The target is a type II toxin-antitoxin system HicA family toxin from Nostocales.

Target sequence: MGKLRVLSAREVCRILEENGFVQVRQRGSHIMMQMQTEDSTITVPIPNYEELRIGTLRSIIRQSGLPRVLFEVT

Starting minibinder sequence: SYYKNYERLKGKSPDFRKLFELIMKILEERGLKDIEKFDLFKLIVETAEKYKLKIPDEEYDEMNDMVWEALQ

Predicted complex (target, then binder):
């Protein structure tokens, strides 16, 4: 597996938006990103930090269902 | 334990208190005491939506912190 980028919440939200998510609201310090699928809705809360810890980024990727390579160093 | 949070809960809405109790019950029943803090926030949001519990948007951080502290 390639190395994950060091990303801000803003950069993660941009990647999510390019891949079918939209920002639907904010709940406290979390930006709520949401994508409609055929059978359901995927919701991913993004903590609004300037630098996300790697564990947080891994959890975001897992919850989003998006390919890890979208978040990797190229 | 969640007993440390009892006084904080007294000042909260009925929906806030119900959500806190539901989250603690879910974590115990599913053995999720090792949950990552980020995954906890998603559980809180999804549970509030499932049970149609309405808490102020700005209080989700406090809920997350209170649950997290109760797990330590």
């Amino acid at each position: 597996m390639g190395k994950l980028r060091v990303l801000s919440a803003r950069e993660v939200c941009r990647i999510l938006e390019e891949n079918g998510f939209v920002q639907v609201r904010q709940r406290g310090s979390h930006i709520m990103m949401q994508m409609q699928t055929e059978d359901s809705t995927i919701t991913v809360p993004i903590p609004n930090y300037e630098e996300l810890r790697i564990g947080t980024l891994r959890s975001i990727i897992r919850q989003s269902g998006l390919p890890r390579v979208l978040f990797e160093v190229t | 334990s969640y007993y440390k949070n009892y006084e904080r809960l007294k000042g909260k809405s009925p929906d806030f208190r119900k959500l806190f109790e539901l989250i603690m019950k879910i974590l115990e029943e599913r053995g999720l005491k090792d949950i990552e803090k980020f995954d906890l926030f998603k559980l809180i949001v999804e549970t509030a939506e499932k049970y149609k519990l309405k808490i102020p948007d700005e209080e989700y951080d406090e809920m997350n912190d209170m649950v997290w502290e109760a797990l330590q």

Every structure and binding outcome described here is computed, and none has been measured.

## Round 1: D65E

The swap D65E, in the binder's fourth helix, leaves predicted affinity essentially unchanged. Neither Asp65 nor the longer glutamate makes a lasting contact with the target, so the extra reach appears to go unused. The starting sequence remains the working design.

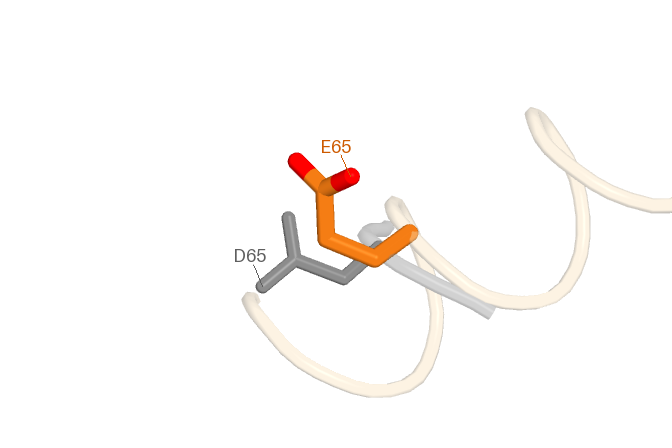
The D65E site, with the old side chain in gray and the new one in orange; target residues, blue in other close-ups, are too distant to be drawn. Each close-up shows one of several predicted models, with close polar atoms joined by dashes; the text goes by what most predictions agree on, which may be fewer bonds.

## Round 2: Y60F

With Y60F, also in helix 4, predicted affinity rises. Both tyrosine and phenylalanine lie against the target's Arg27, so the contacts alone do not explain the gain. Removing the hydroxyl may lower the cost of shielding the ring from water. Phe60 enters the working design.

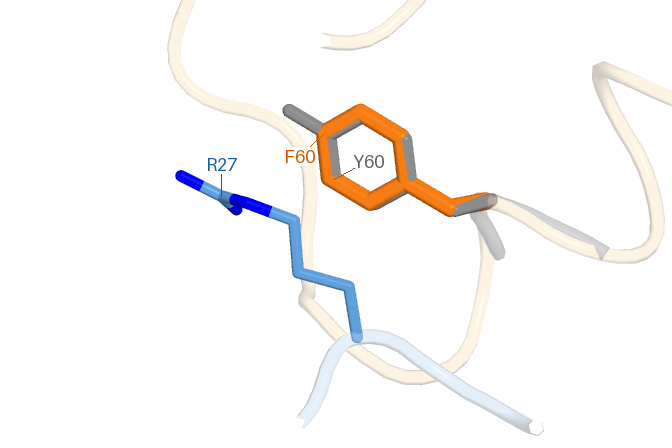
Y60F beside the target's Arg27.

## Round 3: D61Q

Predicted affinity falls sharply with D61Q. The binder's Asp61, in helix 4, rests against Gly28 and Ser29 of a target loop and hydrogen bonds to Ser29, including its backbone. The glutamine variant cannot be placed reliably on the target, which suggests that this loop suits a short carboxylate better than a longer, neutral amide. Asp61 stays.

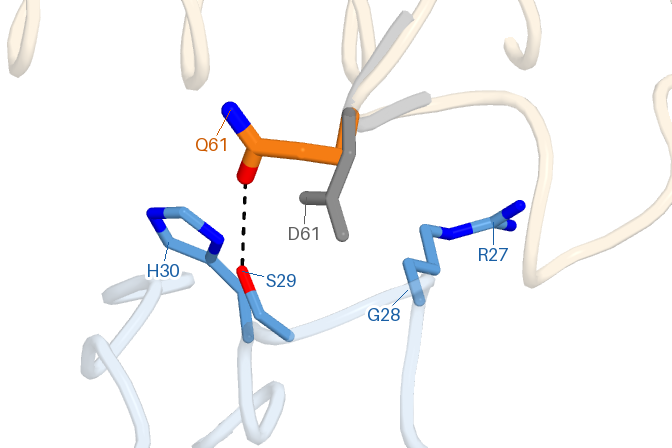
D61Q with target residues Arg27, Gly28, Ser29 and His30.

## Round 4: V45A

V45A shortens a side chain in helix 3, and predicted affinity rises. Valine sits against the target's Arg27 and Met32, whereas alanine only grazes them, and a salt bridge between binder Asp57 and target Arg25 also disappears. A gain despite reduced contact suggests that the branched valine crowds this spot, although alanine's greater preference for helices could also contribute. Ala45 is carried forward.

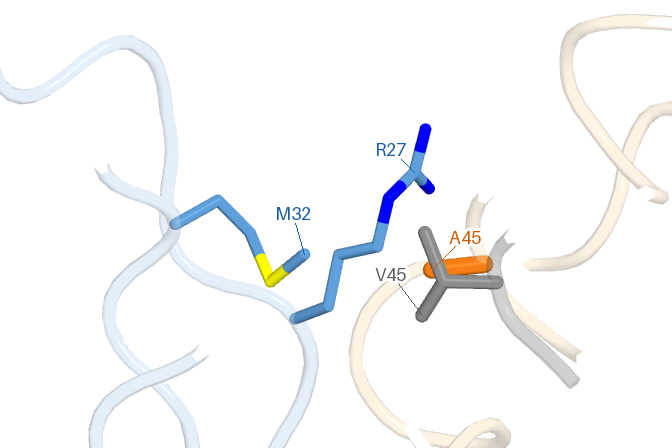
V45A facing the target's Arg27 and Met32.

## Round 5: D61E

The conservative swap D61E brings a steep fall in predicted affinity. Glutamate keeps the hydrogen bonds to the target's Ser29 and both touches and hydrogen bonds to His30, but it loses aspartate's close fit against Gly28 and Ser29. Since the charge is the same, the added methylene is the likely problem. The working design retains Asp61.

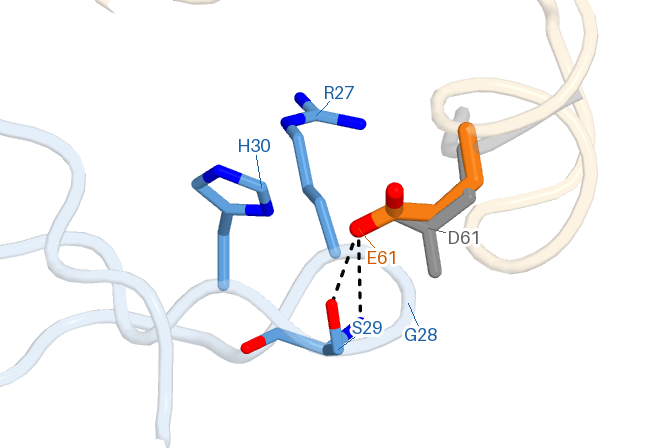
D61E alongside the target segment from Arg27 to His30.

## Round 6: F41W

When F41W enlarges an aromatic side chain in helix 3, predicted affinity falls. The binder's Phe41 nestles among the target's Arg27, His30 and Pro45. Tryptophan keeps these neighbours and adds a hydrogen bond to His30, so no lost contact accounts for the result. Its larger ring may simply fit less comfortably, and the swap is dropped.

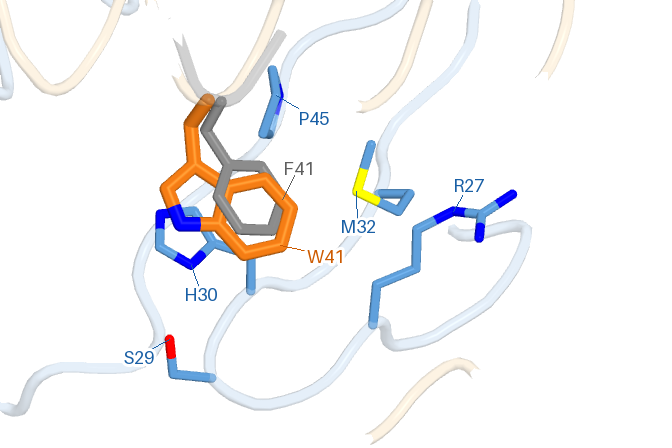
F41W among target residues Arg27, Ser29, His30, Met32 and Pro45.

## Round 7: F41H

F41H makes predicted affinity fall a long way. Where phenylalanine covers the target's Arg27, His30 and Pro45, the histidine variant yields no dependable bound arrangement. A smaller, more polar ring is presumably a poor substitute on this surface, and Phe41 is kept.

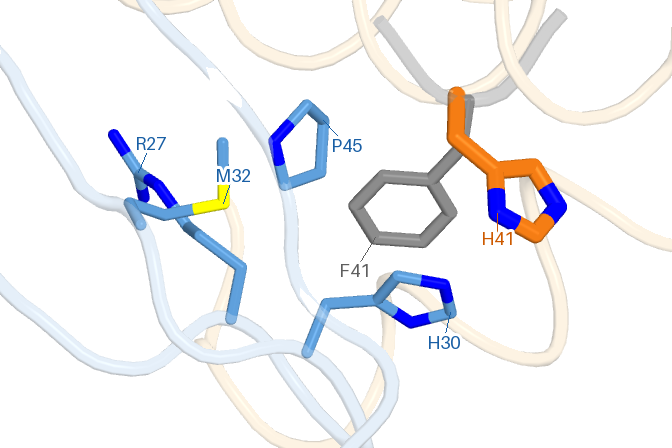
F41H with the target's Arg27, His30, Met32 and Pro45.

## Round 8: F41S and E58N

F41S in helix 3 is paired with E58N in helix 4, and predicted affinity falls. Of phenylalanine's target partners, Ser41 reaches only Pro45, while Asn58 gives up glutamate's glancing contact with target Gly28. Elsewhere, binder Phe60 now meets target His30 and Met32, binder Asp61 hydrogen bonds to that histidine, and binder Phe38 loses touch with target Ser59. The missing ring is a plausible cause, but this round alone cannot separate the swaps. Neither is retained.

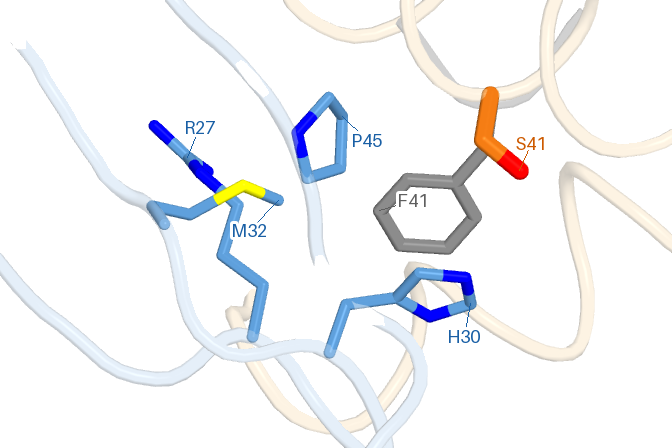
The F41S swap of this pair, near target Arg27, His30, Met32 and Pro45.

## Round 9: M66I

Predicted affinity holds steady after M66I in helix 4. Neither methionine nor isoleucine engages the target consistently, so exchanging these hydrophobic residues seems to matter little to the interface. The working design keeps Met66.

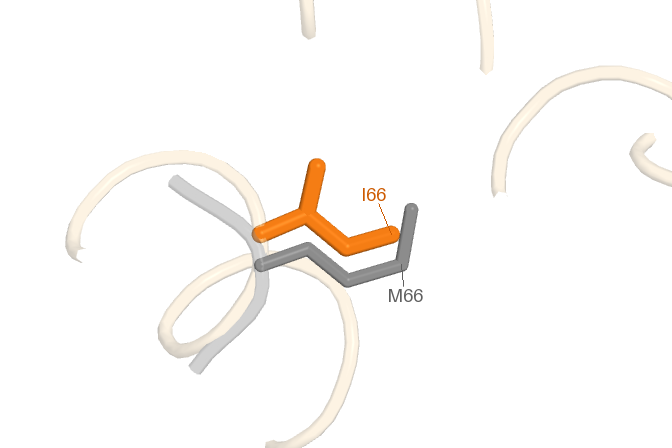
M66I, with no target residue near enough to be drawn.

## Round 10: F60D

A large fall in predicted affinity follows F60D. The swap removes the ring that lies against the target's Arg27, and the modelled complex becomes too uncertain to interpret. Although aspartate could in principle pair with arginine, this position appears to need a broad aromatic face more than an opposite charge. Phe60 remains.

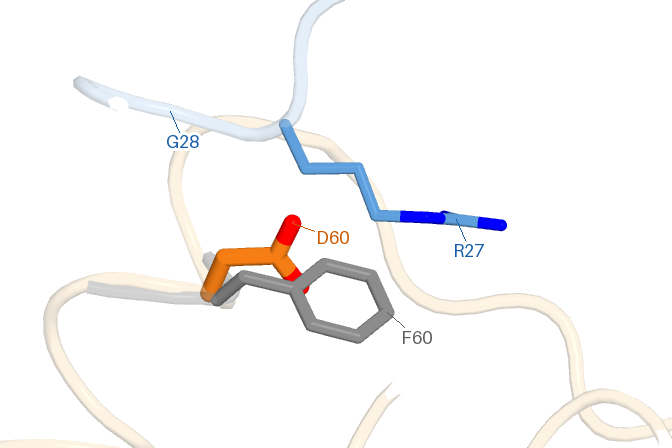
F60D laid onto the earlier design's pose, beside target Arg27 and Gly28.

## Round 11: F60Y and W68F

With F60Y and W68F together in helix 4, predicted affinity falls. The restored Tyr60 contacts the target's Arg27 and now hydrogen bonds to it, while binder position 68 has no persistent target contact with either ring. The direction agrees with the preference for phenylalanine in round 2, though an effect of W68F cannot be excluded. Both swaps are discarded.

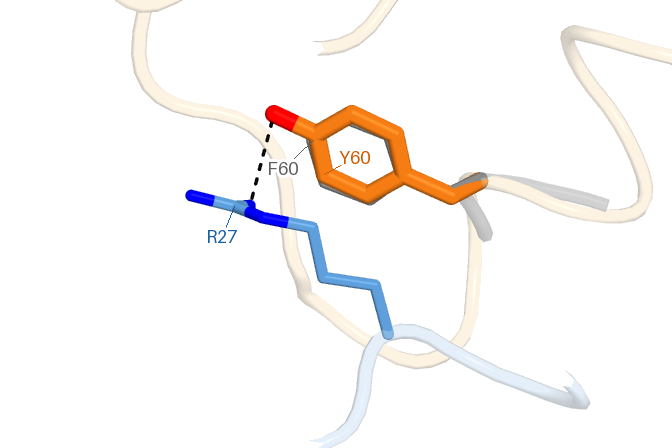
F60Y next to the target's Arg27.

## Round 12: A45W

Predicted affinity falls steeply on introducing A45W. Alanine only brushes the target's Arg27 and Met32, and with tryptophan no trustworthy binding geometry emerges. Together with the gain from valine to alanine, this suggests that helix 3 approaches the target too closely here to admit a bulky residue. Ala45 stays.

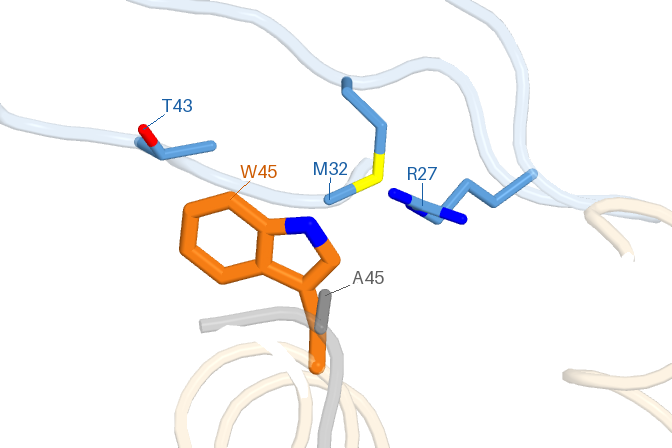
A45W with target residues Arg27, Met32 and Thr43.

## Round 13: F41E

F41E places an acid in helix 3, and predicted affinity falls sharply. Glutamate hydrogen bonds to the target's His30 but forfeits the ring's packing against Arg27, His30 and Pro45. A new salt bridge from binder Glu36 to target Arg62 and a hydrogen bond from the binder's Ala45 backbone to target Arg27 do not compensate. Partly burying a charge probably adds to the cost of losing the ring, and the swap is rejected.

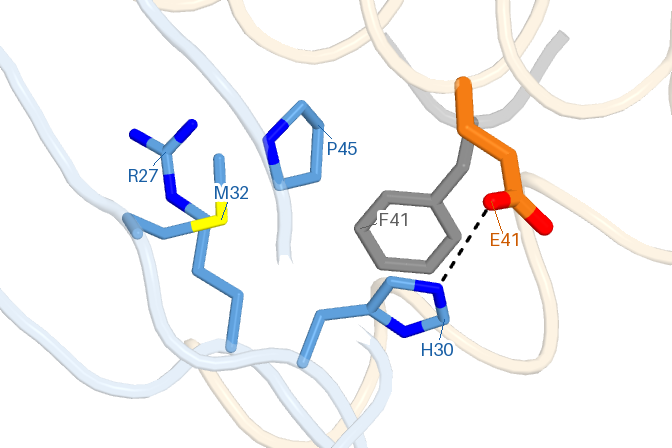
F41E amid the target's Arg27, His30, Met32 and Pro45.

## Round 14: F41S

With F41S on its own, predicted affinity falls. Serine again contacts only the target's Pro45, binder Phe60 gains target His30 and Met32, and binder Phe38 loses target Ser59. The salt bridge from binder Asp57 to target Arg25 also returns. F41S is thus sufficient for a loss like that of round 8. Partial cover from Phe60 may explain why serine costs less than histidine or glutamate, but Phe41 stays in the working design.

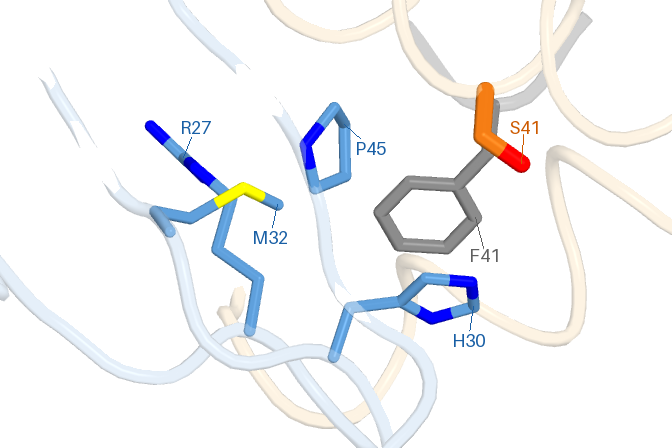
F41S alone, with target Arg27, His30, Met32 and Pro45.

## Round 15: F38L

Predicted affinity rises sharply with F38L in helix 3. In the working design, Phe38 leans on Thr56 and Ser59 of a target helix. Leucine keeps Ser59, leaves Thr56, and reaches the target's Pro45, Pro47 and Ile60. Its smaller, branched side chain appears to settle between strand and helix, finding nonpolar partners that suit it better than they suit a flat ring. Leu38 is adopted.

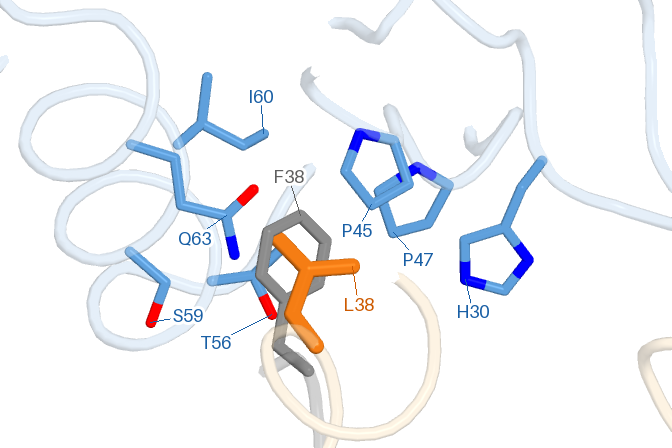
F38L among target residues including Pro45, Pro47, Thr56, Ser59 and Ile60.

## Round 16: F41Y

F41Y adds a hydroxyl to the ring, and predicted affinity falls heavily. Phe41 by now contacts the target's Arg27, His30, Met32 and Pro45, whereas the tyrosine variant has no well-defined position on the target. The ring tip may lack the room or a suitable partner for a hydroxyl. Phe41 is retained.

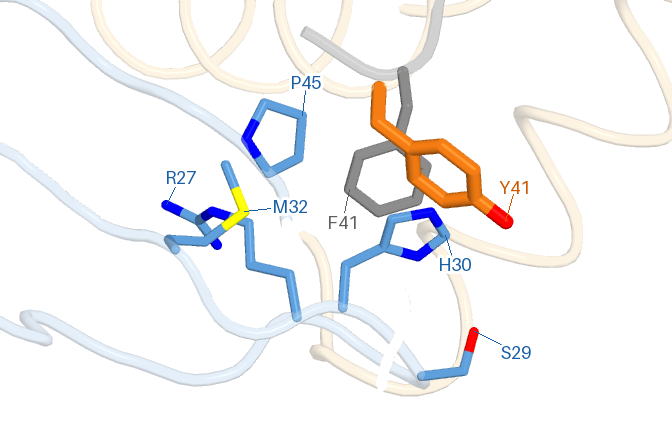
F41Y superimposed on the earlier design's pose, with target Arg27, Ser29, His30, Met32 and Pro45.

## Round 17: E36A and E46D

Combining E36A, in the loop before helix 3, with E46D, within that helix, produces a rise in predicted affinity. Glu36 skims the target's Ser59 and Arg62, and alanine keeps only the light contact with Ser59. Binder position 46 remains at the fringe of target Thr43. A backbone hydrogen bond also appears between binder Leu38 and target Gln63, perhaps reflecting a small adjustment of the helix. Neither swap can be credited alone, and both join the working design.

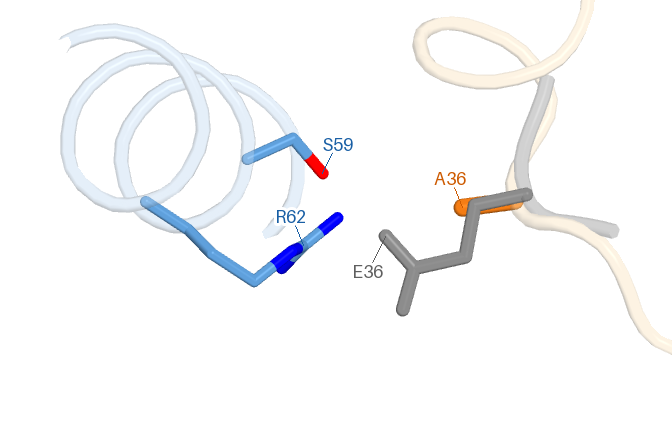
E36A near the target's Ser59 and Arg62.

## Round 18: N64Y and E69S

N64Y and E69S, both in helix 4, leave predicted affinity about level. Neither position holds a stable target contact before or after the change. The hydrogen bond that binder Asp61 makes to target His30 in the working design is lost with no evident net cost. The swaps are not carried forward.

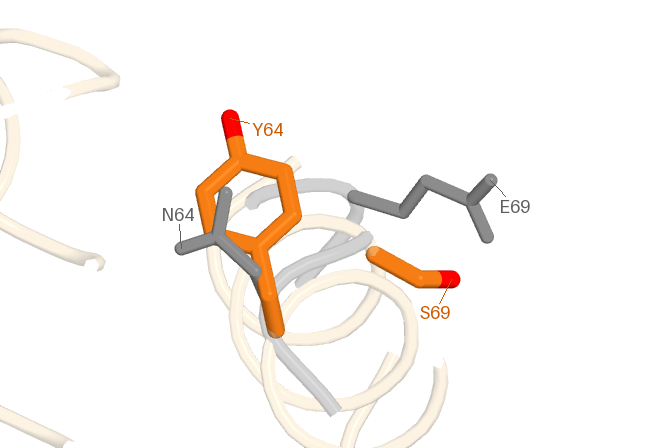
N64Y and E69S, with no target residue close enough to appear.

## The resulting design and the target's preferences

The best design is that of round 17, which carries E36A, F38L, V45A, E46D and Y60F. Its predicted affinity is far above that of the starting design, and its interface is modelled with confidence.

Final sequence: SYYKNYERLKGKSPDFRKLFELIMKILEERGLKDIAKLDLFKLIADTAEKYKLKIPDEEFDEMNDMVWEALQ

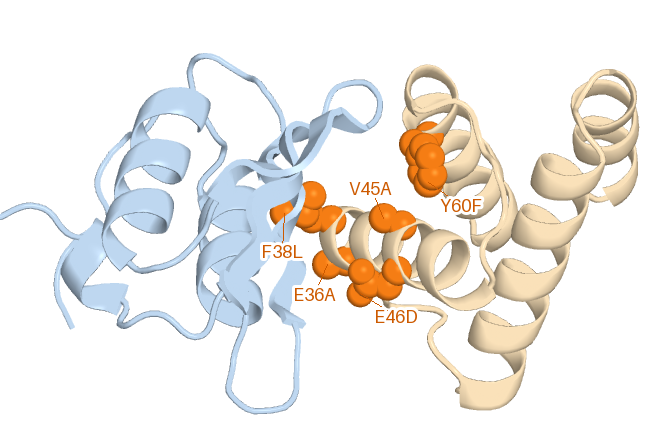
The final complex, with the target in pale blue, the binder in pale orange and the side chains that differ from the start as orange spheres.

The predictions favor a binder that presents closely fitted side chains from helices 3 and 4. In helix 3, they prefer leucine to phenylalanine at position 38, against the target's Pro45, Pro47, Ser59 and Ile60. Position 41 calls for phenylalanine, which spans target Arg27, His30, Met32 and Pro45 and outperforms every replacement tried, and position 45 does best with a small alanine. Binder Asp39 forms a salt bridge with target Arg62 and a hydrogen bond to Gln63, while binder Lys42 hydrogen bonds to the backbone of target Thr43, although no round tests either position.

In helix 4, the favored residues are phenylalanine at position 60, against target Arg27, and a short aspartate at position 61, against target Gly28, Ser29 and His30. Binder Asp57, also untested, adds a salt bridge to target Arg27 and a backbone hydrogen bond with Gly28. The swaps tried at binder positions 64, 65, 66 and 69 make little difference.

The predictions argue against bulk at binder position 45, a longer side chain at 61, and hydroxyl or acidic groups at 41 and 60. An added hydrogen bond is no guarantee of higher predicted affinity on this target, where the size and shape of each side chain appear to matter more.